The target is a bacterial transcriptional regulator, or possibly one domain of it: MPVRNNLIGLLEKKGKSLYWLAQETGISYPTLHKISKNETDSIKFSILELICKVLECRLEEFLEIKE

The starting binder is an antibody Fv: VH: EVQLVESGGGLVQPGGSLRLSCAASGFTFDDNIMHWVRQATGKGLEWVSGIAFDGESAYPDSVKGRFTISRENAKNSLYLQMNSLRAGDTAVYYCAREEADDDGDFTKMAVWGQGTTVTVSS VL: DIQMTQSPSTLSASVGDRVTITCRASQSFDYLVAWYQQKPGKAPKLLIYKASTLQSGVPSRFSGSGSGTEFTLTISSLQPDDFATYYCKQGVILITFGQGTKVEIK

Here is the predicted structure of the unmutated complex.
């Protein structure tokens, strides 16, 4: 896949889990779990915004285009 | 249809142990966060424990170290091992499920069992 | 931990009354408040989630509002079926319930 996310890496930097992120965002655990495994073809802009706001990261820190 | 049925309640002496079970049907158990919530007679709802798909769990201070939540995803079953029971643990114990909402990706806790009664008395 | 404080603890009302129940959080958070109705001997029933979203099958006389630290449940015209105890809830993983509000017939 040319586009991947760094959710797990960002959580590790904060010393936090998907469990914590579910608490902070209200995003369902199944959705967060799929995102963390890079098993989605898309992410809603509202989900992206909320994740990046809570992780206090830039969009380019969360998403990456692989060659 | 999604259903949750609790069992394993009963009368136990202070200091004793009980294991509660919750059988789930009508959904893929693996991806949902599951909870135990209790209610003493005439009192409010009190969260007791939660567990994620991968076994990550959480507890309030009131039960931490005495209660252990676990799940067997292959059996669609949730458990609560309760040790060092006290009179203050007397309550109806409900299991409940977090699920995705109707619009997709946000969570709600809409599915509850009927409850099982635990009485701690000498 | 977040505390959720409901008011009032008990409310006497008549059929047709507008009822408002308030829940205050010890910390600010966005929209992760839910409201539950419970009748004696029964499991709680979800009414409102995400502060203001009505659960499927719940009558439209129920509404939720609020943000930050203060949230309200409103019943616009109380019906006989609405005499029950109501709880607010915060959280997904670490859950806190309010103490409950009993709505009684006047």
């Amino acid at each position: 896949m040319p586009v991947r996310n760094n959710l797990i890496g960002l959580l590790e930097k904060k010393g936090k889990s998907l469990y914590w992120l579910a608490q902070e965002t209200g995003i369902s655990y199944p959705t967060l779990h799929k995102i963390s495994k890079n098993e989605t073809d898309s992410i809603k802009f509202s989900i992206l915004e909320l994740i990046c706001k809570v992780l206090e990261c830039r969009l380019e820190e969360f998403l990456e285009i692989k060659e | 249809e999604v259903q949750l049925v609790e069992s394993g309640g009963g009368l136990v002496q202070p200091g004793g142990s009980l294991r509660l079970s919750c059988a789930a049907s009508g959904f893929t158990f693996d991806d949902n966060i599951m909870h135990w919530v209790r209610q003493a007679t005439g009192k409010g709802l009190e969260w007791v424990s939660g567990i994620a798909f991968d076994g990550e769990s959480a507890y309030p201070d009131s039960v931490k170290g005495r209660f252990t939540i676990s799940r067997e995803n292959a059996k669609n079953s949730l458990y609560l091992q309760m040790n060092s029971l006290r009179a203050g643990d007397t309550a109806v114990y409900y299991c409940a499920r977090e699920e995705a909402d109707d619009d997709g990706d946000f969570t709600k806790m809409a599915v509850w069992g009927q409850g099982t009664t635990v009485t701690v008395s000498s | 931990d977040i505390q959720m404080t409901q008011s009032p603890s008990t409310l006497s009302a008549s059929v047709g009354d507008r009822v408002t129940i308030t829940c205050r959080a010890s910390q600010s958070f966005d929209y992760l408040v839910a409201w539950y109705q419970q009748k004696p001997g029964k499991a709680p029933k979800l009414l409102i989630y995400k502060a203001s979203t009505l659960q499927s099958g719940v009558p439209s006389r129920f509404s939720g509002s609020g943000s930050g630290t203060e949230f309200t449940l409103t019943i616009s015209s109380l019906q006989p079926d609405d005499f029950a105890t109501y709880y607010c809830k915060q959280g997904v993983i670490l859950i806190t319930f309010g103490q409950g509000t009993k709505v009684e017939i006047k």

The site spans helical residues such as Y19, Q23, Y29 and I47, along with the loop from G26 to S28. Binder residues carry H: or L: for the heavy or light chain and are numbered sequentially along each; target residues have no prefix. All structures and binding changes here are computed predictions, not observations. Each mutant is made from, and compared with, the best design so far, called the baseline.

What does H:F106W + L:I93V do?

Result: The mutant is predicted to bind more tightly and becomes the baseline. In CDR-H3, tryptophan lies against G26, I27, I47 and L50, as phenylalanine did. In CDR-L3, valine keeps isoleucine's contacts with Y19 and Q23. The larger ring may cover its hydrophobic patch better, but either edit could be responsible.

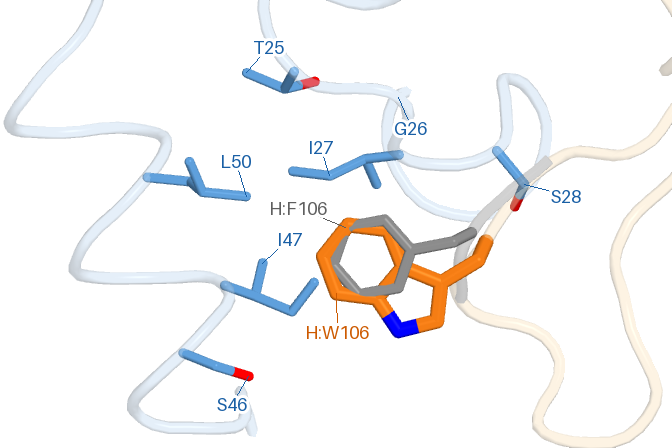
H:F106W beside G26, I27, I47 and L50, with the old side chain gray, the new one orange and the target blue. Throughout, dashed lines are the polar contacts of just the one model drawn; only those that persist from model to model count as bonds in the text.

How does H:A52S + H:T107S fare?

Result: The pair is expected to help and is carried forward. H:S52, in CDR-H2, still nestles against Y19 and Y29. H:S107 retains the backbone hydrogen bond with G26 and trades threonine's packing for a hydrogen bond to the I27 backbone. H:D103 also gains a salt bridge with K44, so added polar contacts may explain the improvement.

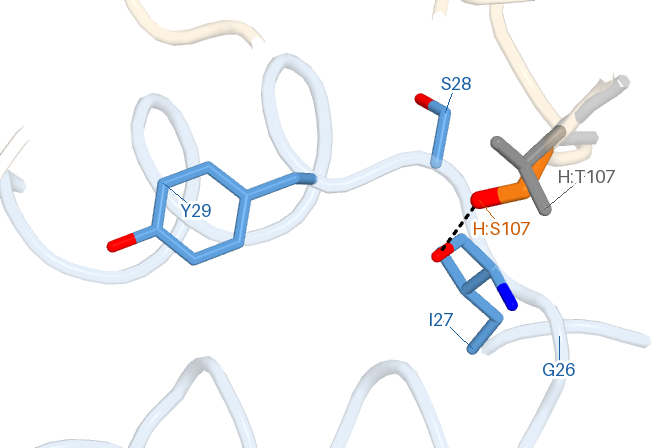
H:T107S beside G26, I27 and S28.

What about H:D31Y + L:V92T + L:L94I?

Result: Predicted binding is far weaker, and the baseline stands. Tyrosine in CDR-H1 keeps touching P30 and H33 but loses aspartate's hydrogen bond to H33. L:T92 bonds to the A22 backbone and gives up the backbone bond to Q23, while L:I94 keeps its own. The lost bonds may contribute, though no edit is isolated.

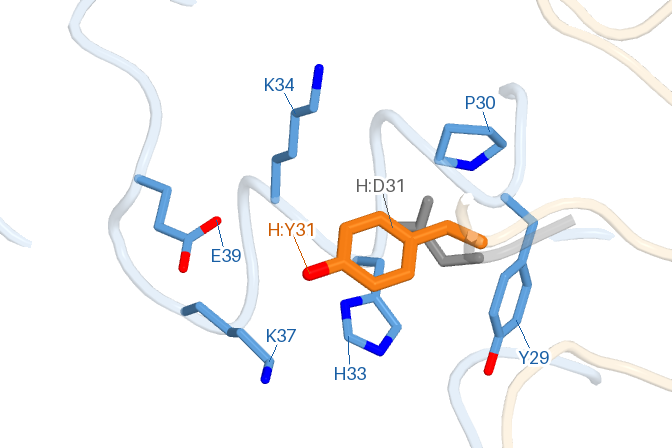
H:D31Y near P30, H33 and K34.

What happens with L:V92P + L:V93L + L:L94P?

Result: These edits are expected to hurt greatly and are dropped. All three original residues hydrogen-bond to Q23 through their backbone, whereas the mutant cannot be placed reliably on the target. Proline lacks an amide hydrogen and restricts backbone shape, so two of them could disrupt this arrangement.

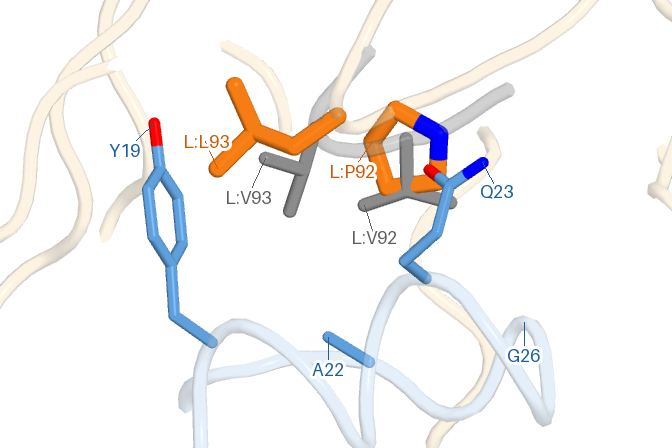
L:V93L and L:V92P laid onto the baseline pose near Y19, A22 and Q23.

Where does H:A100P + L:L32N lead?

Result: The mutant is predicted to bind far more weakly and is set aside. Proline in CDR-H3 meets S28 and P30, where alanine only grazed S28. Asparagine in CDR-L1 loses leucine's faint contacts with Q23 and T25, and neighboring L:Y31 lets go of E24 and T25. Loosening this loop may outweigh the new packing.

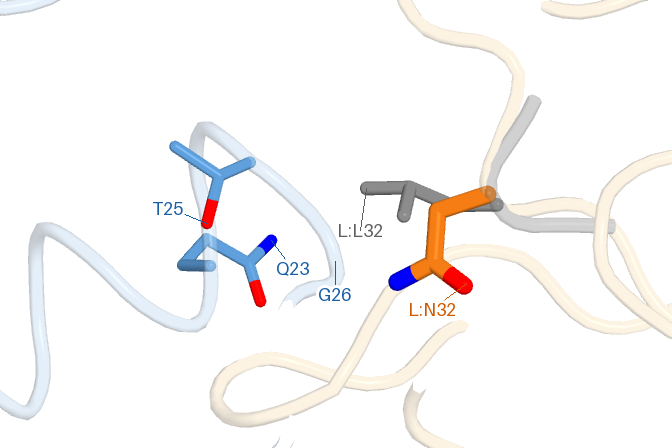
L:L32N near Q23, T25 and G26.

And H:D31Y + L:F29N + L:Y31N?

Result: Tighter binding is predicted, making this the baseline. H:Y31 gives up the H33 hydrogen bond but spreads over P30, H33 and K34. L:N29 bonds to the E24 backbone, where phenylalanine had no steady contact. L:N31 replaces tyrosine's E24 bond and its packing on T25 and L50 with a bond to the T25 backbone, and L:L32 settles against Q23.

Small amides plausibly suit the exposed backbone at this helix end. Since H:D31Y also appeared in a much weaker mutant, the edits accompanying it evidently matter.

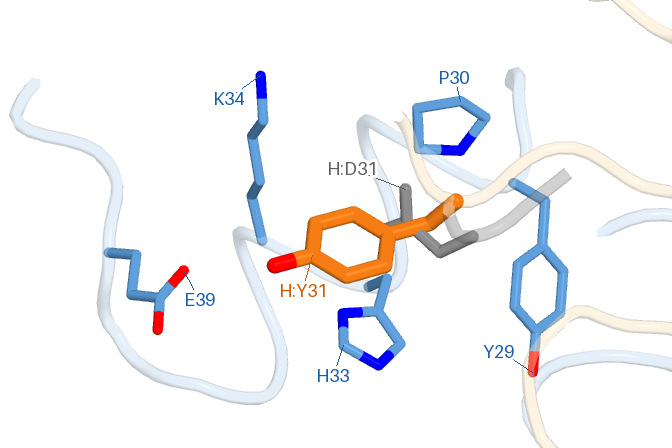
H:D31Y beside P30, H33 and K34.

What follows from H:Y31R + H:S107R?

Result: The two arginines are expected to hurt badly and are not kept. H:R31 touches P30 and K34 but loses H33, and its positive charge may be unwelcome near K34. H:R107 rests on G26 and S28 without serine's backbone bond to G26, perhaps because its bulk displaces the loop.

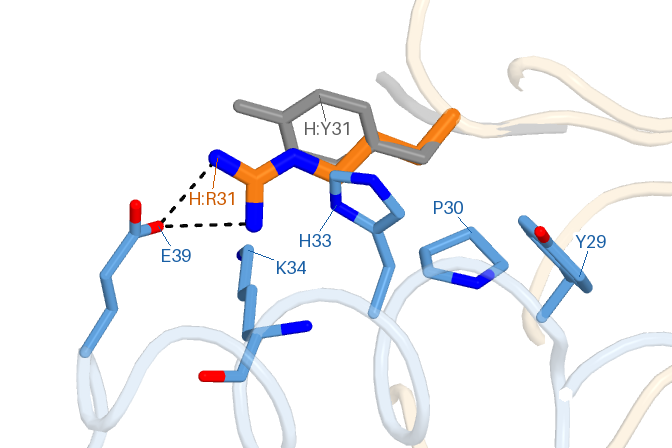
H:Y31R near P30, H33 and K34.

How does the target receive H:S52Y + L:N31Q + L:V92N?

Result: Much weaker binding is predicted, so the baseline stays. The original residues engage Y19 and Y29, T25, and A22 and Q23, respectively. The mutant has no trustworthy pose; a third tyrosine crowding Y19 and Y29 is only one possible cause.

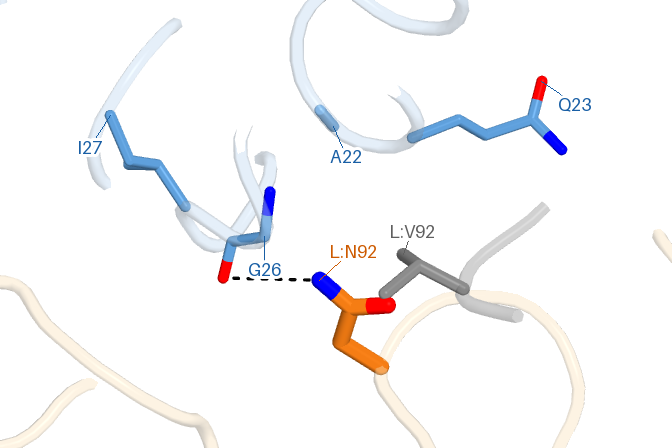
L:V92N near A22 and Q23.

What comes of H:Y31K + H:E98M?

Result: This pair is expected to hurt severely and is discarded. Its placement is uncertain, but lysine removes the ring lying over P30, H33 and K34. Methionine also cannot readily reproduce the hydrogen bond from H:E98, in CDR-H3, to the Y29 backbone.

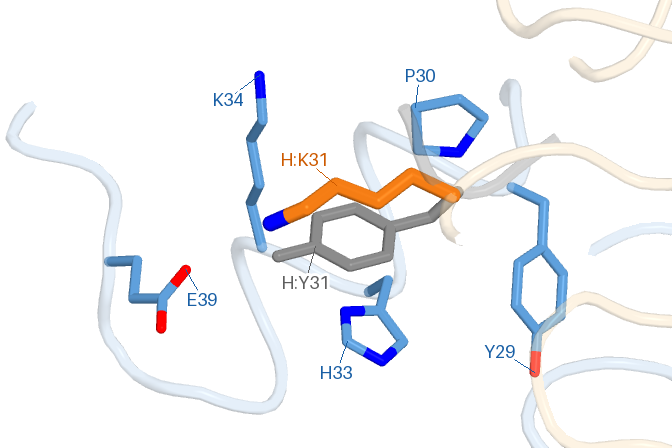
H:Y31K laid onto the baseline pose near P30, H33 and K34.

What is the effect of H:S52I + L:N29Y + L:L32P?

Result: The mutant is predicted to bind more weakly and is not adopted. H:I52 keeps Y19 but loses Y29, and the backbone bonds from H:G50 and H:I51 to Y19 vanish, suggesting that the branched side chain pushes CDR-H2 away. L:Y29 and L:P32 lose the contacts with E24 and Q23. A new salt bridge from L:D30 to K53 does not compensate.

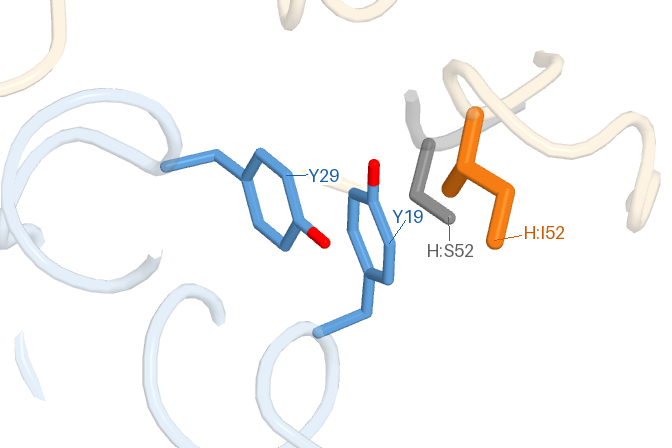
H:S52I beside Y19 and Y29.

What about H:I51R + L:G91H?

Result: A large loss in binding is predicted, and the baseline holds. H:I51 bonds to Y19 through its backbone, and L:G91 just brushes Q23. Larger side chains might distort either loop, but without a dependable pose the contacts cannot tell us.

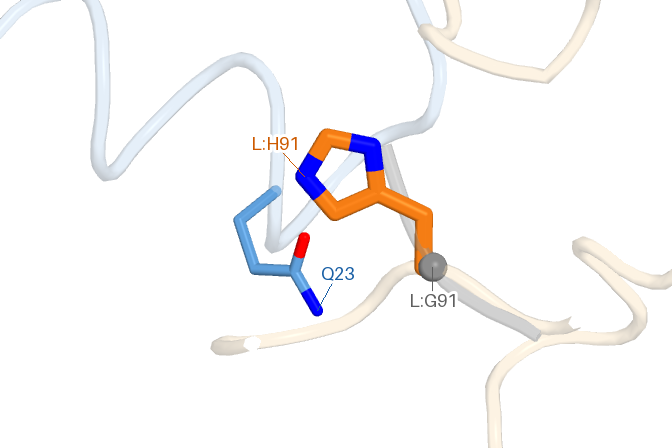
L:G91H laid onto the baseline pose near Q23.

How does H:Y31K + H:S52N + H:A58S turn out?

Result: It is predicted to bind far more weakly and is dropped. Lysine again replaces the ring near K34, asparagine adds bulk beside Y19 and Y29, and serine replaces an alanine that scarcely reaches Y19. The binding geometry is unresolved, so blame cannot be divided.

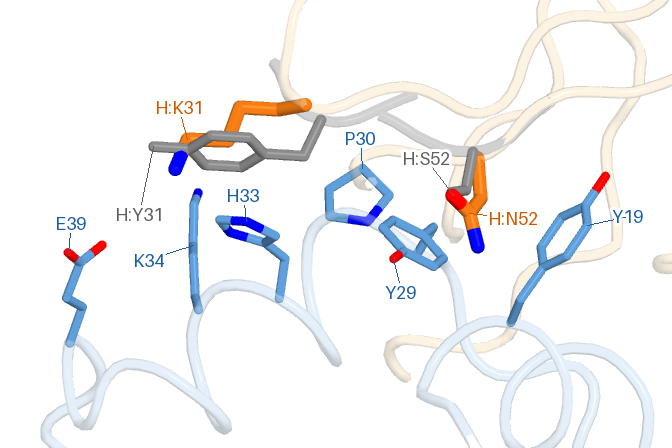
H:Y31K and H:S52N laid onto the baseline pose near Y19, Y29, H33 and K34.

What does H:S57G + H:E98Y bring?

Result: These edits are expected to hurt a great deal and are left behind. No reliable complex emerges. H:S57 only skims Y19, though glycine could loosen CDR-H2, and tyrosine removes the glutamate that bonds to the Y29 backbone.

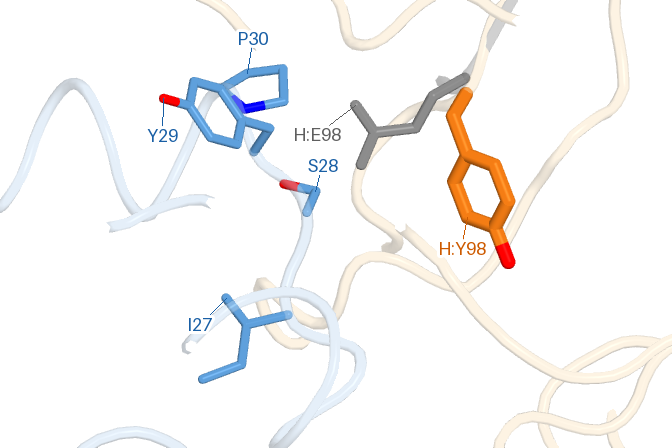
H:E98Y laid onto the baseline pose near S28, Y29 and P30.

And H:Y31F + H:G50A + H:E98K?

Result: Predicted binding falls sharply, leaving the baseline in place. Phenylalanine preserves the ring that meets P30, alanine adds a methyl where the backbone bonds to Y19, and lysine reverses the charge of the residue holding Y29. The pose is uncertain, but the latter two edits seem likelier causes.

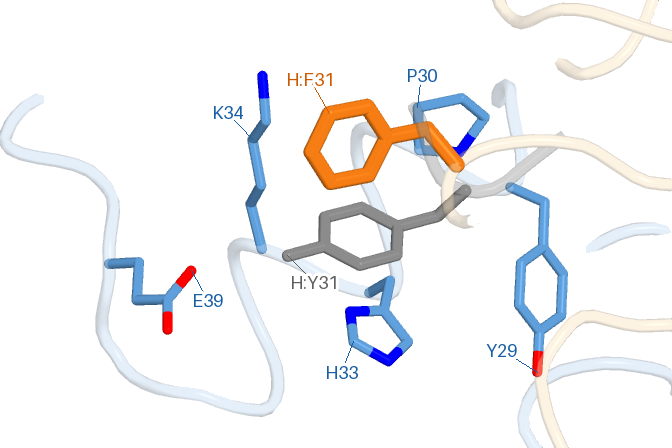
H:Y31F laid onto the baseline pose near P30, H33 and K34.

What happens with H:Y31D + H:I33T + L:V92T?

Result: The mutant is predicted to bind much more weakly and is not kept. Aspartate regains the H33 hydrogen bond but stops packing on H33 and K34. H:T33 reaches Y19 but no longer Y29. L:T92 retains the Q23 bond and swaps packing on A22 for a bond to its backbone. New hydrogen bonds apparently do not repay the lost packing.

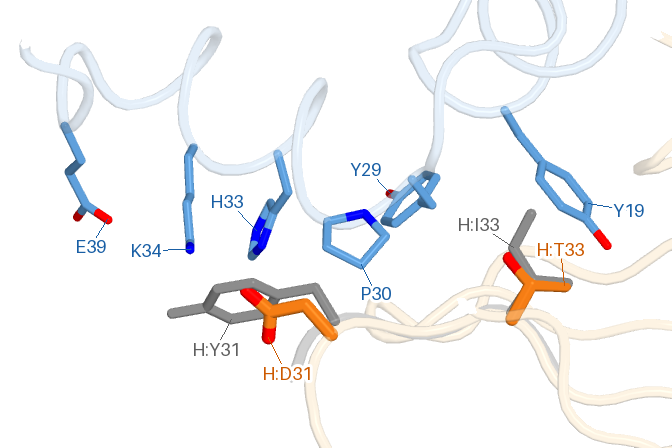
H:Y31D and H:I33T near Y19, Y29, P30 and H33.

Where does H:A58G + L:V92D leave the design?

Result: The pair is expected to hurt heavily, and the baseline stays. Glycine removes a marginal contact with Y19, while aspartate puts a charge where valine rests on A22. Burying that charge could be costly, though no credible pose confirms it.

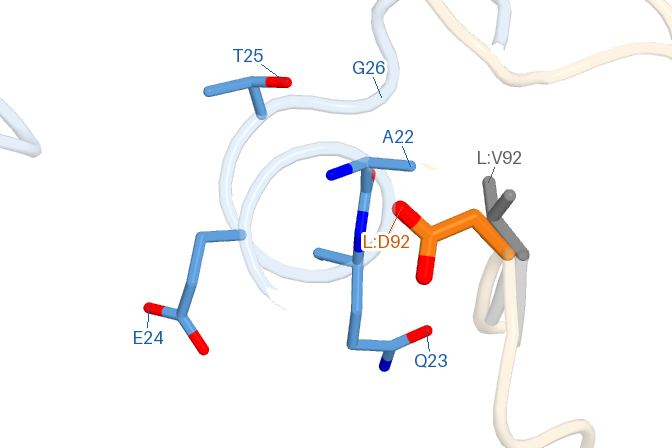
L:V92D laid onto the baseline pose near A22 and Q23.

The best design carries H:D31Y + H:A52S + H:F106W + H:T107S + L:F29N + L:Y31N + L:I93V. It has a confidently modelled interface and is predicted to bind far more tightly than the start.

Its sequence is: VH: EVQLVESGGGLVQPGGSLRLSCAASGFTFDYNIMHWVRQATGKGLEWVSGISFDGESAYPDSVKGRFTISRENAKNSLYLQMNSLRAGDTAVYYCAREEADDDGDWSKMAVWGQGTTVTVSS VL: DIQMTQSPSTLSASVGDRVTITCRASQSNDNLVAWYQQKPGKAPKLLIYKASTLQSGVPSRFSGSGSGTEFTLTISSLQPDDFATYYCKQGVVLITFGQGTKVEIK

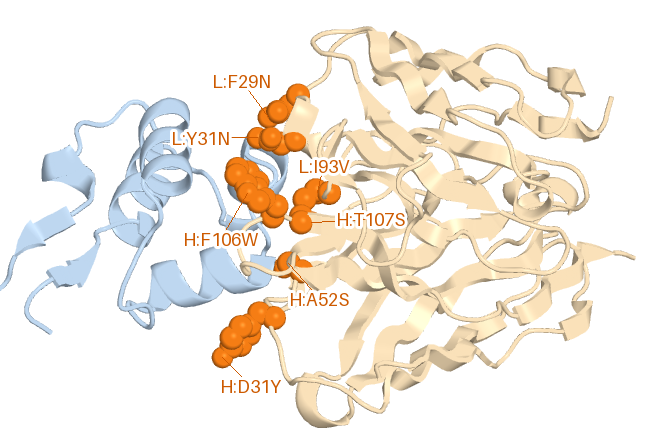
The whole final complex, with the target pale blue, the binder pale orange and the changed side chains as orange spheres.

What, then, does this target want? The predictions favor tryptophan at H:106 over I27, I47 and L50, and tyrosine at H:31 across P30, H33 and K34. Around Y19 and Y29, they favor hydrophobic H:I33, a small residue at H:52, and intact backbone bonds from H:G50 and H:I51. Polar contacts complete the interface: H:E98 holds the Y29 backbone, H:D103 and H:D105 pair with K44, and small H:S107 bonds to G26. On the light chain, asparagines at L:29 and L:31 meet the E24 and T25 backbone, while L:V92, L:V93 and L:L94 hold Q23 through their own.

The predictions discourage positive charge at H:31, bulk at H:52 or H:107, replacing H:E98, polar residues at L:92, and prolines in the contacting loops. Every mutant combines edits, so these preferences are inferences from combinations.